# Editing a minibinder against an invasion associated locus B protein

Our target is an invasion associated locus B family protein from Rhodobacterales, or possibly one domain of it. The site is mostly strands and loops, where aromatic side chains lie among acidic ones.

Target sequence: MRAIFLLALTSLPLQAGAADYWEYKDWRVWSEQIDTGEDLRRTCAASTGGDGDPVLRLEVSDGDAGPPDFYPYPVISETAPRHYTTQMQDGQVIQFRVDTGTIFSGAAFVTLTNEGLAHAEAAINLPNNRPILKAMKKGSSMVIEAGGRTIFRASLAGFTAAYGKMMDVCGFSLSLD

We begin with a minibinder of 66 residues in three helices: QEFEELFFKLMKAMVELLRKMDDEEVEEFFREMRELRDELAGSPFGEFFNSLYHFLNRFRRRRYRR

In silico complex, binder last:
């Protein structure tokens, strides 16, 4: 890490953050360096949704397992304002329904942020990581439901390109075959 | 069905434990997790552990992002 830092200080500006952010229709991709206290890793993410909540996001980091041993998966998340609760409730079944007809399920859990705000998130149950990515590449929209009520409507316009960019920037295979 | 419920319960319990740890404890915990990930690579449990690790590491990274 120190060698990379020193090289960056002495290198031409061409290396410094030339492209850390991309947009593909309704999807955004970014990369960042995250210092975890033990290492400094590049993390890449693809997301759709506005500021606020909910947000649908996929994430990979260099040095983690990747395809074919592991595929990233979408996570729906929300943080409630102070004195409010999240739409997703602890233990609640969350369904990810792609317009192609495929439904994937997971469960939500609620925790606290450092500021004491309620934060809820849900991901699909194993072993559905690869299947949901395939469905999202084929579909046009995905609806996320908590207890039968829609909490998020995701456009999948741009998902295939965003997924590809996220994986490419962090050095993972693009293949879902 | 029962496996999915077990995985959820495990994930939630571990997130709650991580929330109670200080930064040094978290980093020691993840050092152990990475060692175990490497030992399980190529085994029948490797995919399961990779999913658990990825999930928990996302919460670890949030501690440093803000």
């Amino acid at each position: 890490m120190r060698a990379i830092f020193l090289l960056a200080l002495t290198s031409l500006p061409l290396q410094a953050g030339a492209a850390d952010y991309w947009e593909y229709k309704d999807w955004r991709v970014w990369s960042e360096q995250i210092d975890t206290g033990e290492d400094l890793r590049r993390t890449c993410a693809a997301s759709t949704g506005g500021d606020g909540d909910p947000v649908l996001r996929l994430e990979v980091s260099d040095g983690d397992a990747g395809p074919p041993d592991f595929y990233p998966y979408p996570v729906i998340s929300e943080t409630a304002p102070r004195h409010y609760t999240t739409q997703m409730q602890d233990g609640q079944v969350i369904q990810f329904r792609v317009d192609t007809g495929t439904i994937f399920s997971g469960a939500a859990f609620v925790t606290l942020t450092n500021e004491g705000l309620a934060h809820a998130e849900a991901a699909i149950n194993l072993p559905n990581n690869r299947p949901i990515l395939k469905a999202m590449k084929k579909g046009s929209s995905m609806v996320i439901e908590a207890g039968g009520r829609t909490i998020f409507r995701a456009s999948l316009a741009g998902f295939t390109a965003a997924y590809g960019k996220m994986m490419d920037v962090c050095g993972f295979s693009l293949s879902l075959d | 069905q029962e496996f999915e419920e077990l995985f959820f319960k495990l994930m939630k319990a571990m997130v709650e434990l991580l929330r109670k740890m200080d930064d040094e404890e978290v980093e020691e915990f993840f050092r152990e997790m990475r060692e175990l990930r490497d030992e399980l690579a190529g085994s029948p449990f490797g995919e399961f552990f990779n999913s658990l690790y990825h999930f928990l590491n996302r919460f670890r990274r949030r501690r440093y992002r803000r």

Nothing here is measured at the bench: the structures and the effects on binding are all computed.

At the start, the binder's first helix lays Phe8 and Val15 against target Phe109. Its third helix covers target Phe70 and Tyr73 and offers arginines to target Glu59 and Glu121. Each mutant is made from the running best, and its edits carry forward only if it outranks that design.

## Mutant 1

Val15Gln, Asn50Leu and Arg60Val together rank worse than the start. Originally, Val15 touches target Phe109, Asn50 lies against target Ala65 and Phe70, and Arg60 forms a salt bridge with target Asp39. The mutant cannot be placed reliably, so lost hydrophobic packing and lost charge pairing are only candidate explanations.

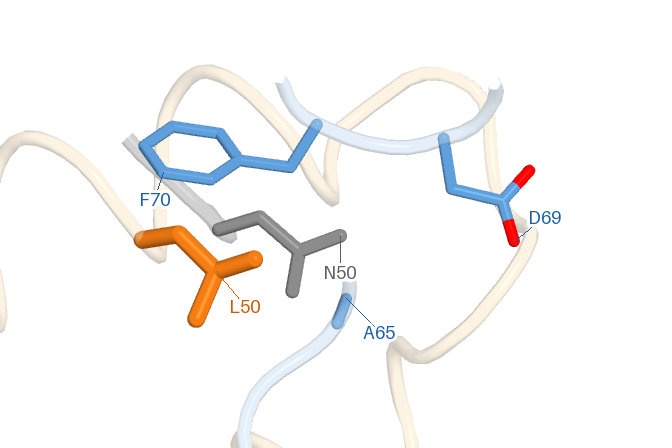
Asn50Leu beside target Ala65, Asp69 and Phe70, with the old side chain gray, the new one orange and target residues blue. Only one of the repeated predictions is pictured each time, with dashes for its possible hydrogen bonds; the text follows the consensus of the predictions, so the two can differ.

## Mutant 2

With Phe8Tyr, Arg61Tyr and Tyr64Thr, predicted binding is about the same, so we keep the start. Tyr8 preserves most of the old ring's packing and adds a hydrogen bond to target Asp90. Tyr61 gives up salt bridges to target Glu59 and Asp64, and Thr64 lets go of target Thr36. Gains and losses may be cancelling.

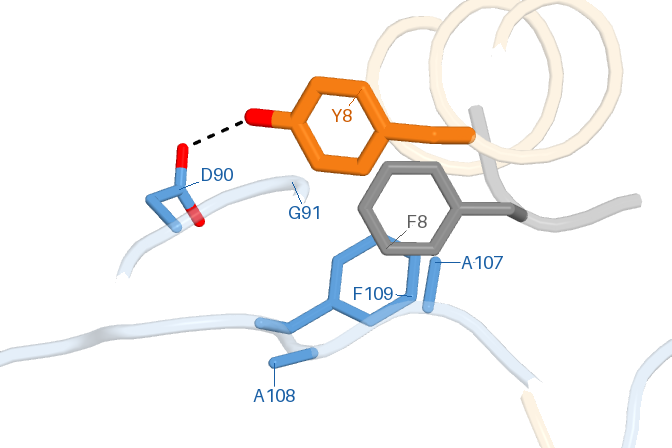
Phe8Tyr among target Asp90, Gly91, Ala107, Ala108 and Phe109.

## Mutant 3

Glu4Asp, Glu16Asp and Arg37Lys leave predicted affinity essentially unchanged, and none is kept. Asp4 adds a hydrogen bond to target Asn125, while Asp16 loses a glancing contact with target Thr111. In the second helix, Lys37 sheds both a salt bridge to target Asp64 and a close approach to the positive target Arg41, plausibly an even trade.

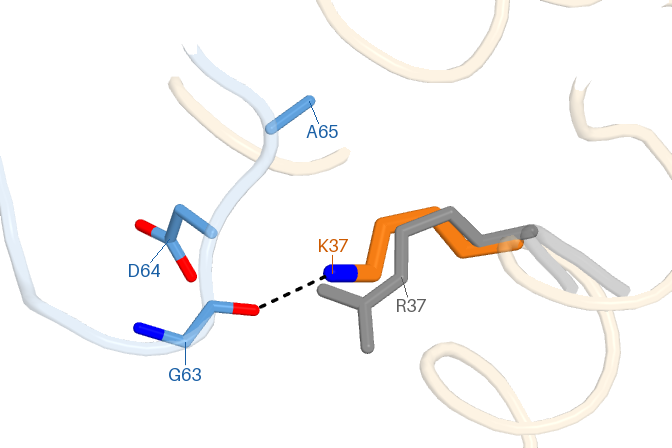
Arg37Lys near target Gly63, Asp64 and Ala65.

## Mutant 4

Phe55Tyr alone is predicted to impair binding. Phe55, in the third helix, rests against target Phe109, and the mutant has no dependable placement. Only a hydroxyl has been added, so we can infer that this spot lacks either the room or a suitable partner for it.

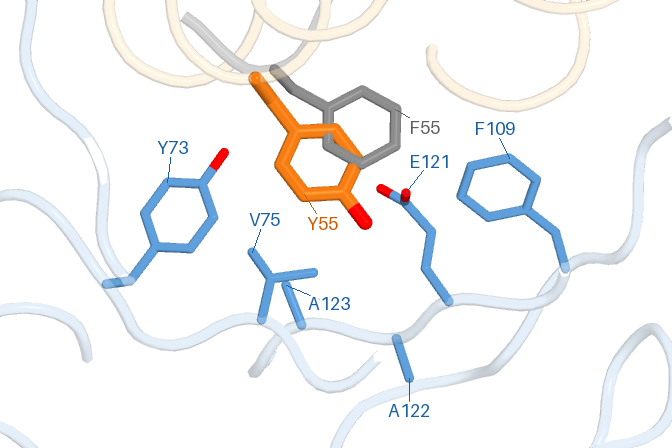
Phe55Tyr laid onto the earlier design's pose, near target Tyr73, Val75, Phe109 and Glu121.

## Mutant 5

Computed binding goes up with Met11Arg, giving us a new running best. The methionine, in the first helix, has no lasting contact, and the arginine only grazes target Ala123 and Ile124. Elsewhere, binder Arg37 loses both its repulsion from target Arg41 and its salt bridge to target Asp64. The gain belongs to this edit, but the contacts do not explain it.

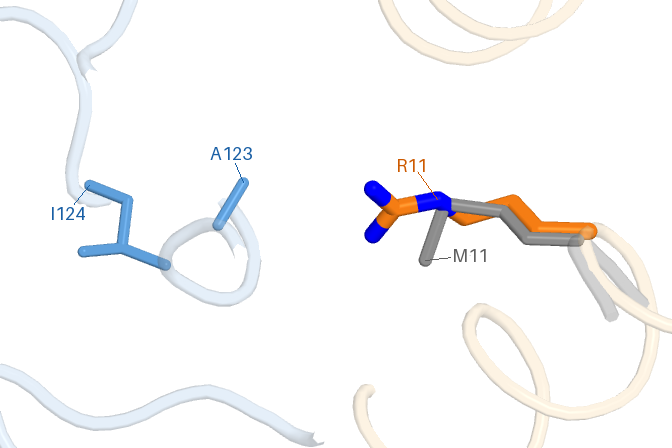
Met11Arg beside target Ala123 and Ile124.

## Mutant 6

With Arg61Tyr by itself, predicted affinity falls. Arg61, late in the third helix, lies against target Ile34 and pairs with target Glu59 and Asp64. A neutral ring cannot form salt bridges, a likely cost, although the mutant's position is uncertain. Mutant 2 tolerates the same edit, so the surrounding sequence appears to matter.

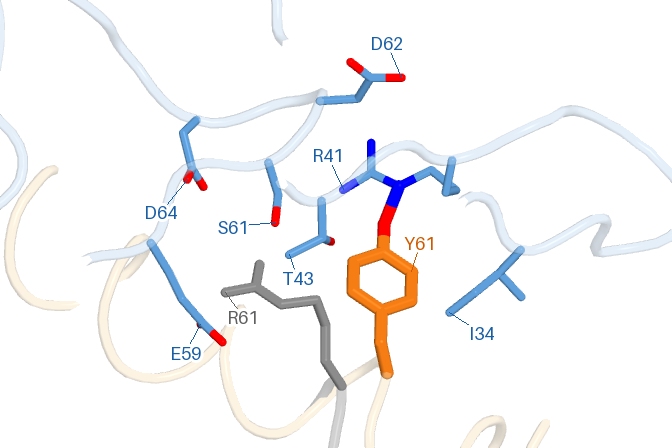
Arg61Tyr near target Ile34, Glu59, Ser61 and Asp64.

## Mutant 7

Arg37Glu, Asn50Gln and Ser51Gln make predicted binding much stronger, and all three join the running best. In the third helix, Ser51 touches target Phe70 and Leu126. The longer Gln51 keeps target Leu126, reaches target Tyr73 and hydrogen bonds to target Asn129, while Gln50 retains the asparagine's partners. Position 37 moves its hydrogen bond from the backbone of target Gly63 to that of Ala65, though it now brings negative charge near target Asp64.

The first helix also adjusts, with binder Arg11 meeting target Phe109 and binder Lys12 bonding to the backbone of target Val110. Glutamine's reach at 51 is an attractive explanation, but no mutant isolates it.

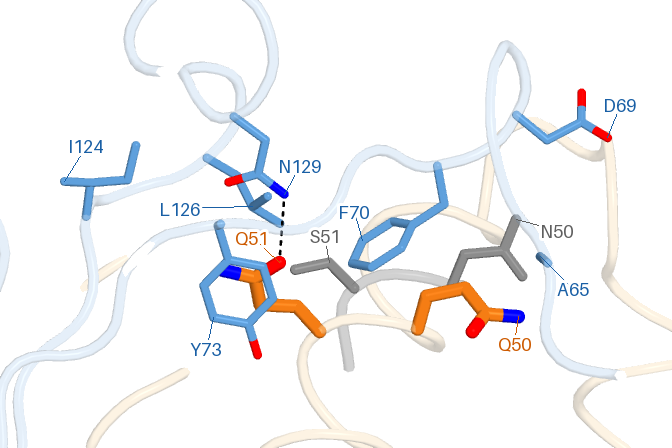
Ser51Gln and Asn50Gln with target Ala65, Phe70, Tyr73, Leu126 and Asn129.

## Mutant 8

The combination of Glu37Asn, Gln50Leu and His54Arg ranks worse. His54 sits against target Asp64 and Phe70, and Arg54 adds salt bridges to target Glu59 and Asp64. Leu50 stays on target Ala65 and Phe70. However, Asn37 loses the backbone bond to target Ala65, and binder Gln51 loses its bond to target Asn129. New salt bridges may not repay the disturbance around them.

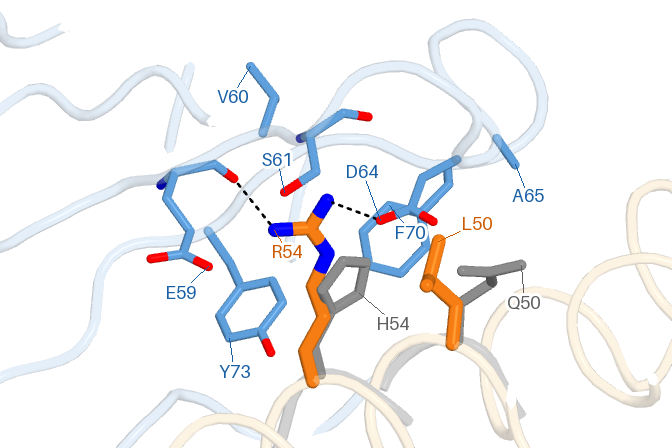
His54Arg and Gln50Leu with target Glu59, Asp64, Ala65 and Phe70.

## Mutant 9

Predicted affinity falls steeply with Tyr53Ile, Phe55His and Arg58Glu. Tyr53 is marginal to the interface, but Phe55 contacts target Phe109 and Glu121, and Arg58 hydrogen bonds to target Tyr73 and pairs with Glu121. The mutant docks differently, with His55 and Glu58 merely brushing target Asp51. Reversing a charge that faces a glutamate probably helps dislodge the helix.

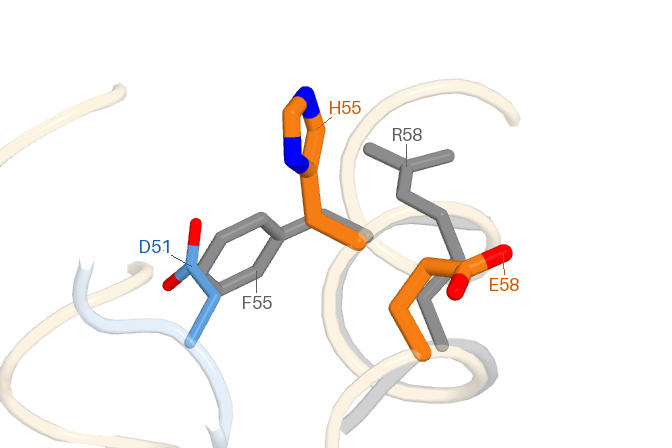
Arg58Glu and Phe55His near target Asp51, with the old binder laid onto the new pose.

## Mutant 10

Phe8Met, Arg11His and Arg63Asn are predicted to impair binding severely. In the running best, Phe8 covers target Gly91, Ala107 and Phe109, Arg11 also leans on Phe109, and the backbone of Arg63 bonds to target Asn114. No trustworthy complex emerges for the mutant. A flexible methionine may substitute poorly for a flat ring, but the edits cannot be separated.

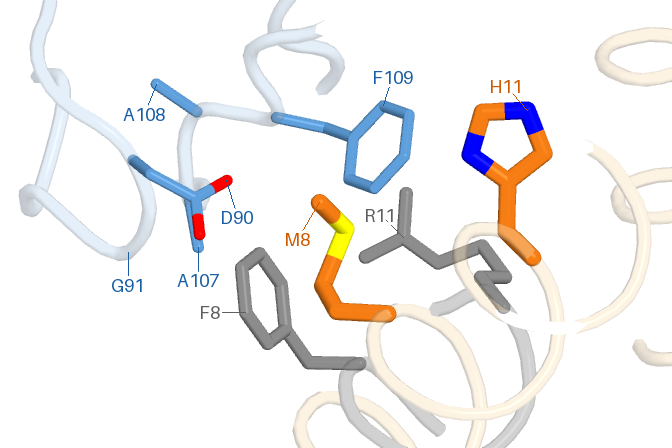
Phe8Met and Arg11His near target Gly91, Ala107 and Phe109.

## Mutant 11

With Phe8Leu, Gly42Asn and Arg60Gln, computed binding goes down sharply. Leu8 still reaches target Phe109 but leaves Gly91 and Ala107. Loop position 42 skims target Asp69 as before, and Gln60 loses target Thr36. Together with the tyrosine and methionine mutants, this suggests that position 8 needs an aromatic ring's breadth, though it is never edited alone.

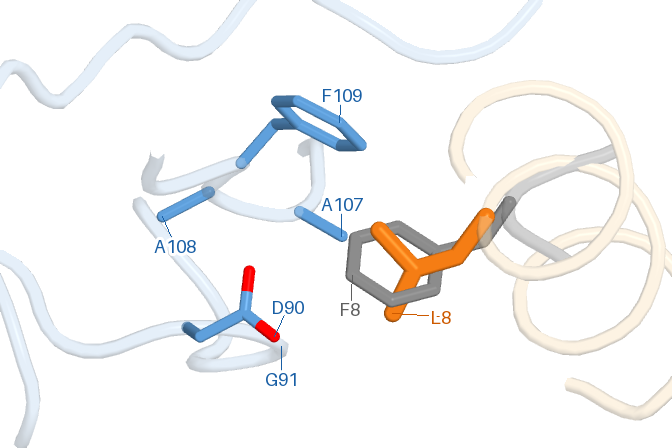
Phe8Leu beside target Gly91, Ala107 and Phe109.

## Mutant 12

The single edit Val15Glu ranks far worse. Valine offers a small nonpolar surface to target Phe109. We have no reliable view of the mutant's contacts, but forcing a carboxylate to shed water against that ring would be expected to cost a great deal.

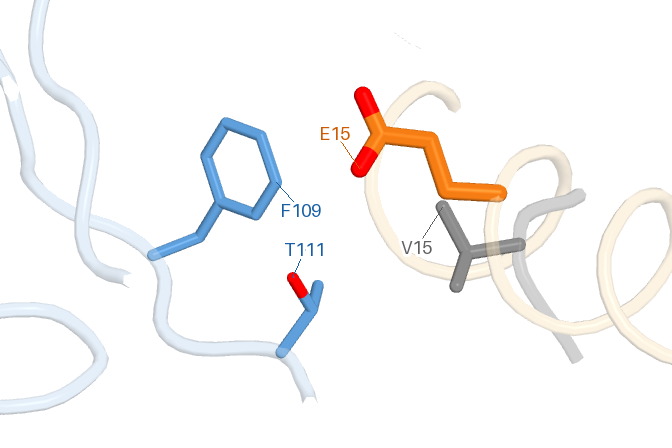
Val15Glu beside target Phe109 and Thr111.

## Mutant 13

Predicted affinity rises with Ala41Arg, Phe59Tyr and Tyr64Leu, and this mutant becomes the running best. In the binder's loop before the third helix, Ala41 has no steady partner, whereas arginine reaches the backbone of target Gly63 with a hydrogen bond and lies along target Ala65. Tyr59 loses the phenylalanine's contact with target Thr111, and binder position 64 is disengaged either way. The new loop contact is a plausible source of the gain, but is not tested alone.

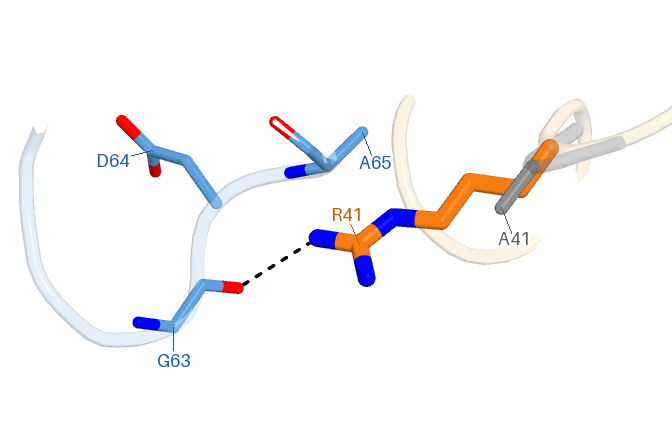
Ala41Arg with target Gly63, Asp64 and Ala65.

## Mutant 14

Lys12Phe, His54Met and Arg61Tyr leave predicted binding much weaker. Beforehand, Lys12 pairs with target Asp90 and bonds to the backbone of Val110, His54 meets target Asp64 and Phe70, and Arg61 pairs with target Glu59. The mutant finds no convincing position, perhaps because charge pairing disappears from two helices at once.

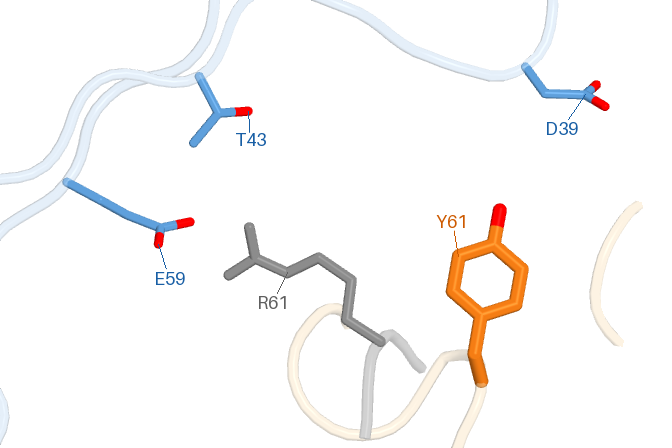
Arg61Tyr laid onto the earlier design's pose, near target Asp39, Thr43 and Glu59.

## Mutant 15

For Tyr53Gln, Phe55Trp and Arg63Asp, computed binding goes far down, and the docking is uncertain. Tyr53 only skirts target Asp64, and Arg63 meets target Asn114 through a backbone bond. Phe55 fits against target Phe109 and Glu121, where tryptophan may be too bulky, in keeping with mutant 4. Adding negative charge near an acidic surface could also contribute.

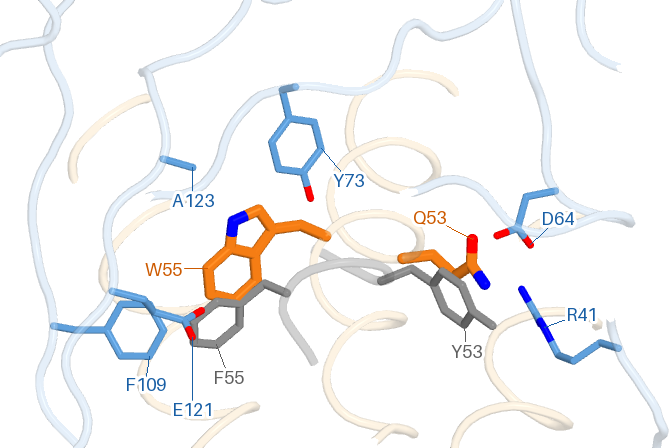
Phe55Trp and Tyr53Gln near target Asp64, Tyr73, Phe109 and Glu121.

## Mutant 16

Arg41Glu, Arg61Pro and Arg63His rank far worse. Binder Glu41 loses the hold on target Gly63 and Ala65 and sits near the similarly charged target Asp69. Pro61 gives up the salt bridge to target Glu59 and may distort its helix, while His63 loses target Asn114. Any of these could contribute.

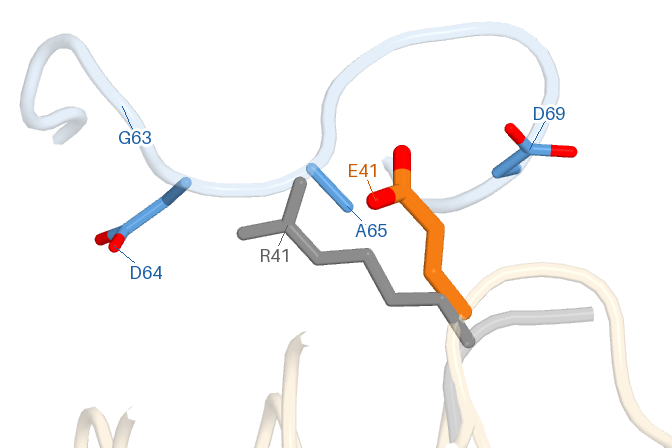
Arg41Glu near target Gly63, Asp64, Ala65 and Asp69.

## The overall best design

Mutant 13 is the overall best and ranks far better than the start. It carries Met11Arg, Arg37Glu, Ala41Arg, Asn50Gln, Ser51Gln, Phe59Tyr and Tyr64Leu.

Its sequence: QEFEELFFKLRKAMVELLRKMDDEEVEEFFREMRELEDELRGSPFGEFFQQLYHFLNRYRRRRLRR

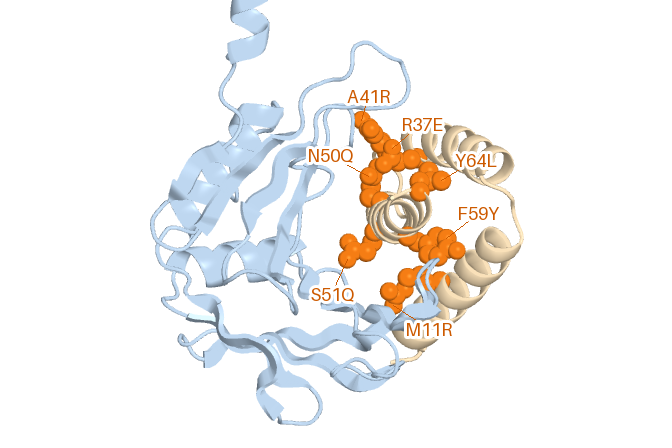
The final complex, with the target pale blue, the binder pale orange and side chains that differ from the start as orange spheres.

## What this target wants

The predictions favor a snug, largely nonpolar cluster around target Phe109: an aromatic ring at binder position 8, valine at 15 and phenylalanine at 55, with arginine alongside at 11. Single edits support the choices at 11, 15 and 55.

Around that cluster, they favor positive side chains facing the target's acids: binder Lys12 at target Asp90, binder Arg58 and Arg62 at target Glu121, and binder Arg61 at target Glu59. Near target Phe70, they favor binder glutamines at 50 and 51 and histidine at 54, with arginine at 41 reaching the nearby target backbone, although this evidence comes from combined edits.

They disfavor a polar or acidic residue at binder position 15, a larger ring at 55, loss of the ring at 8, acids at 41 or 58, and usually the removal of Arg61. Extra salt bridges alone are no guarantee of stronger predicted binding, so check what each edit does to the contacts around it.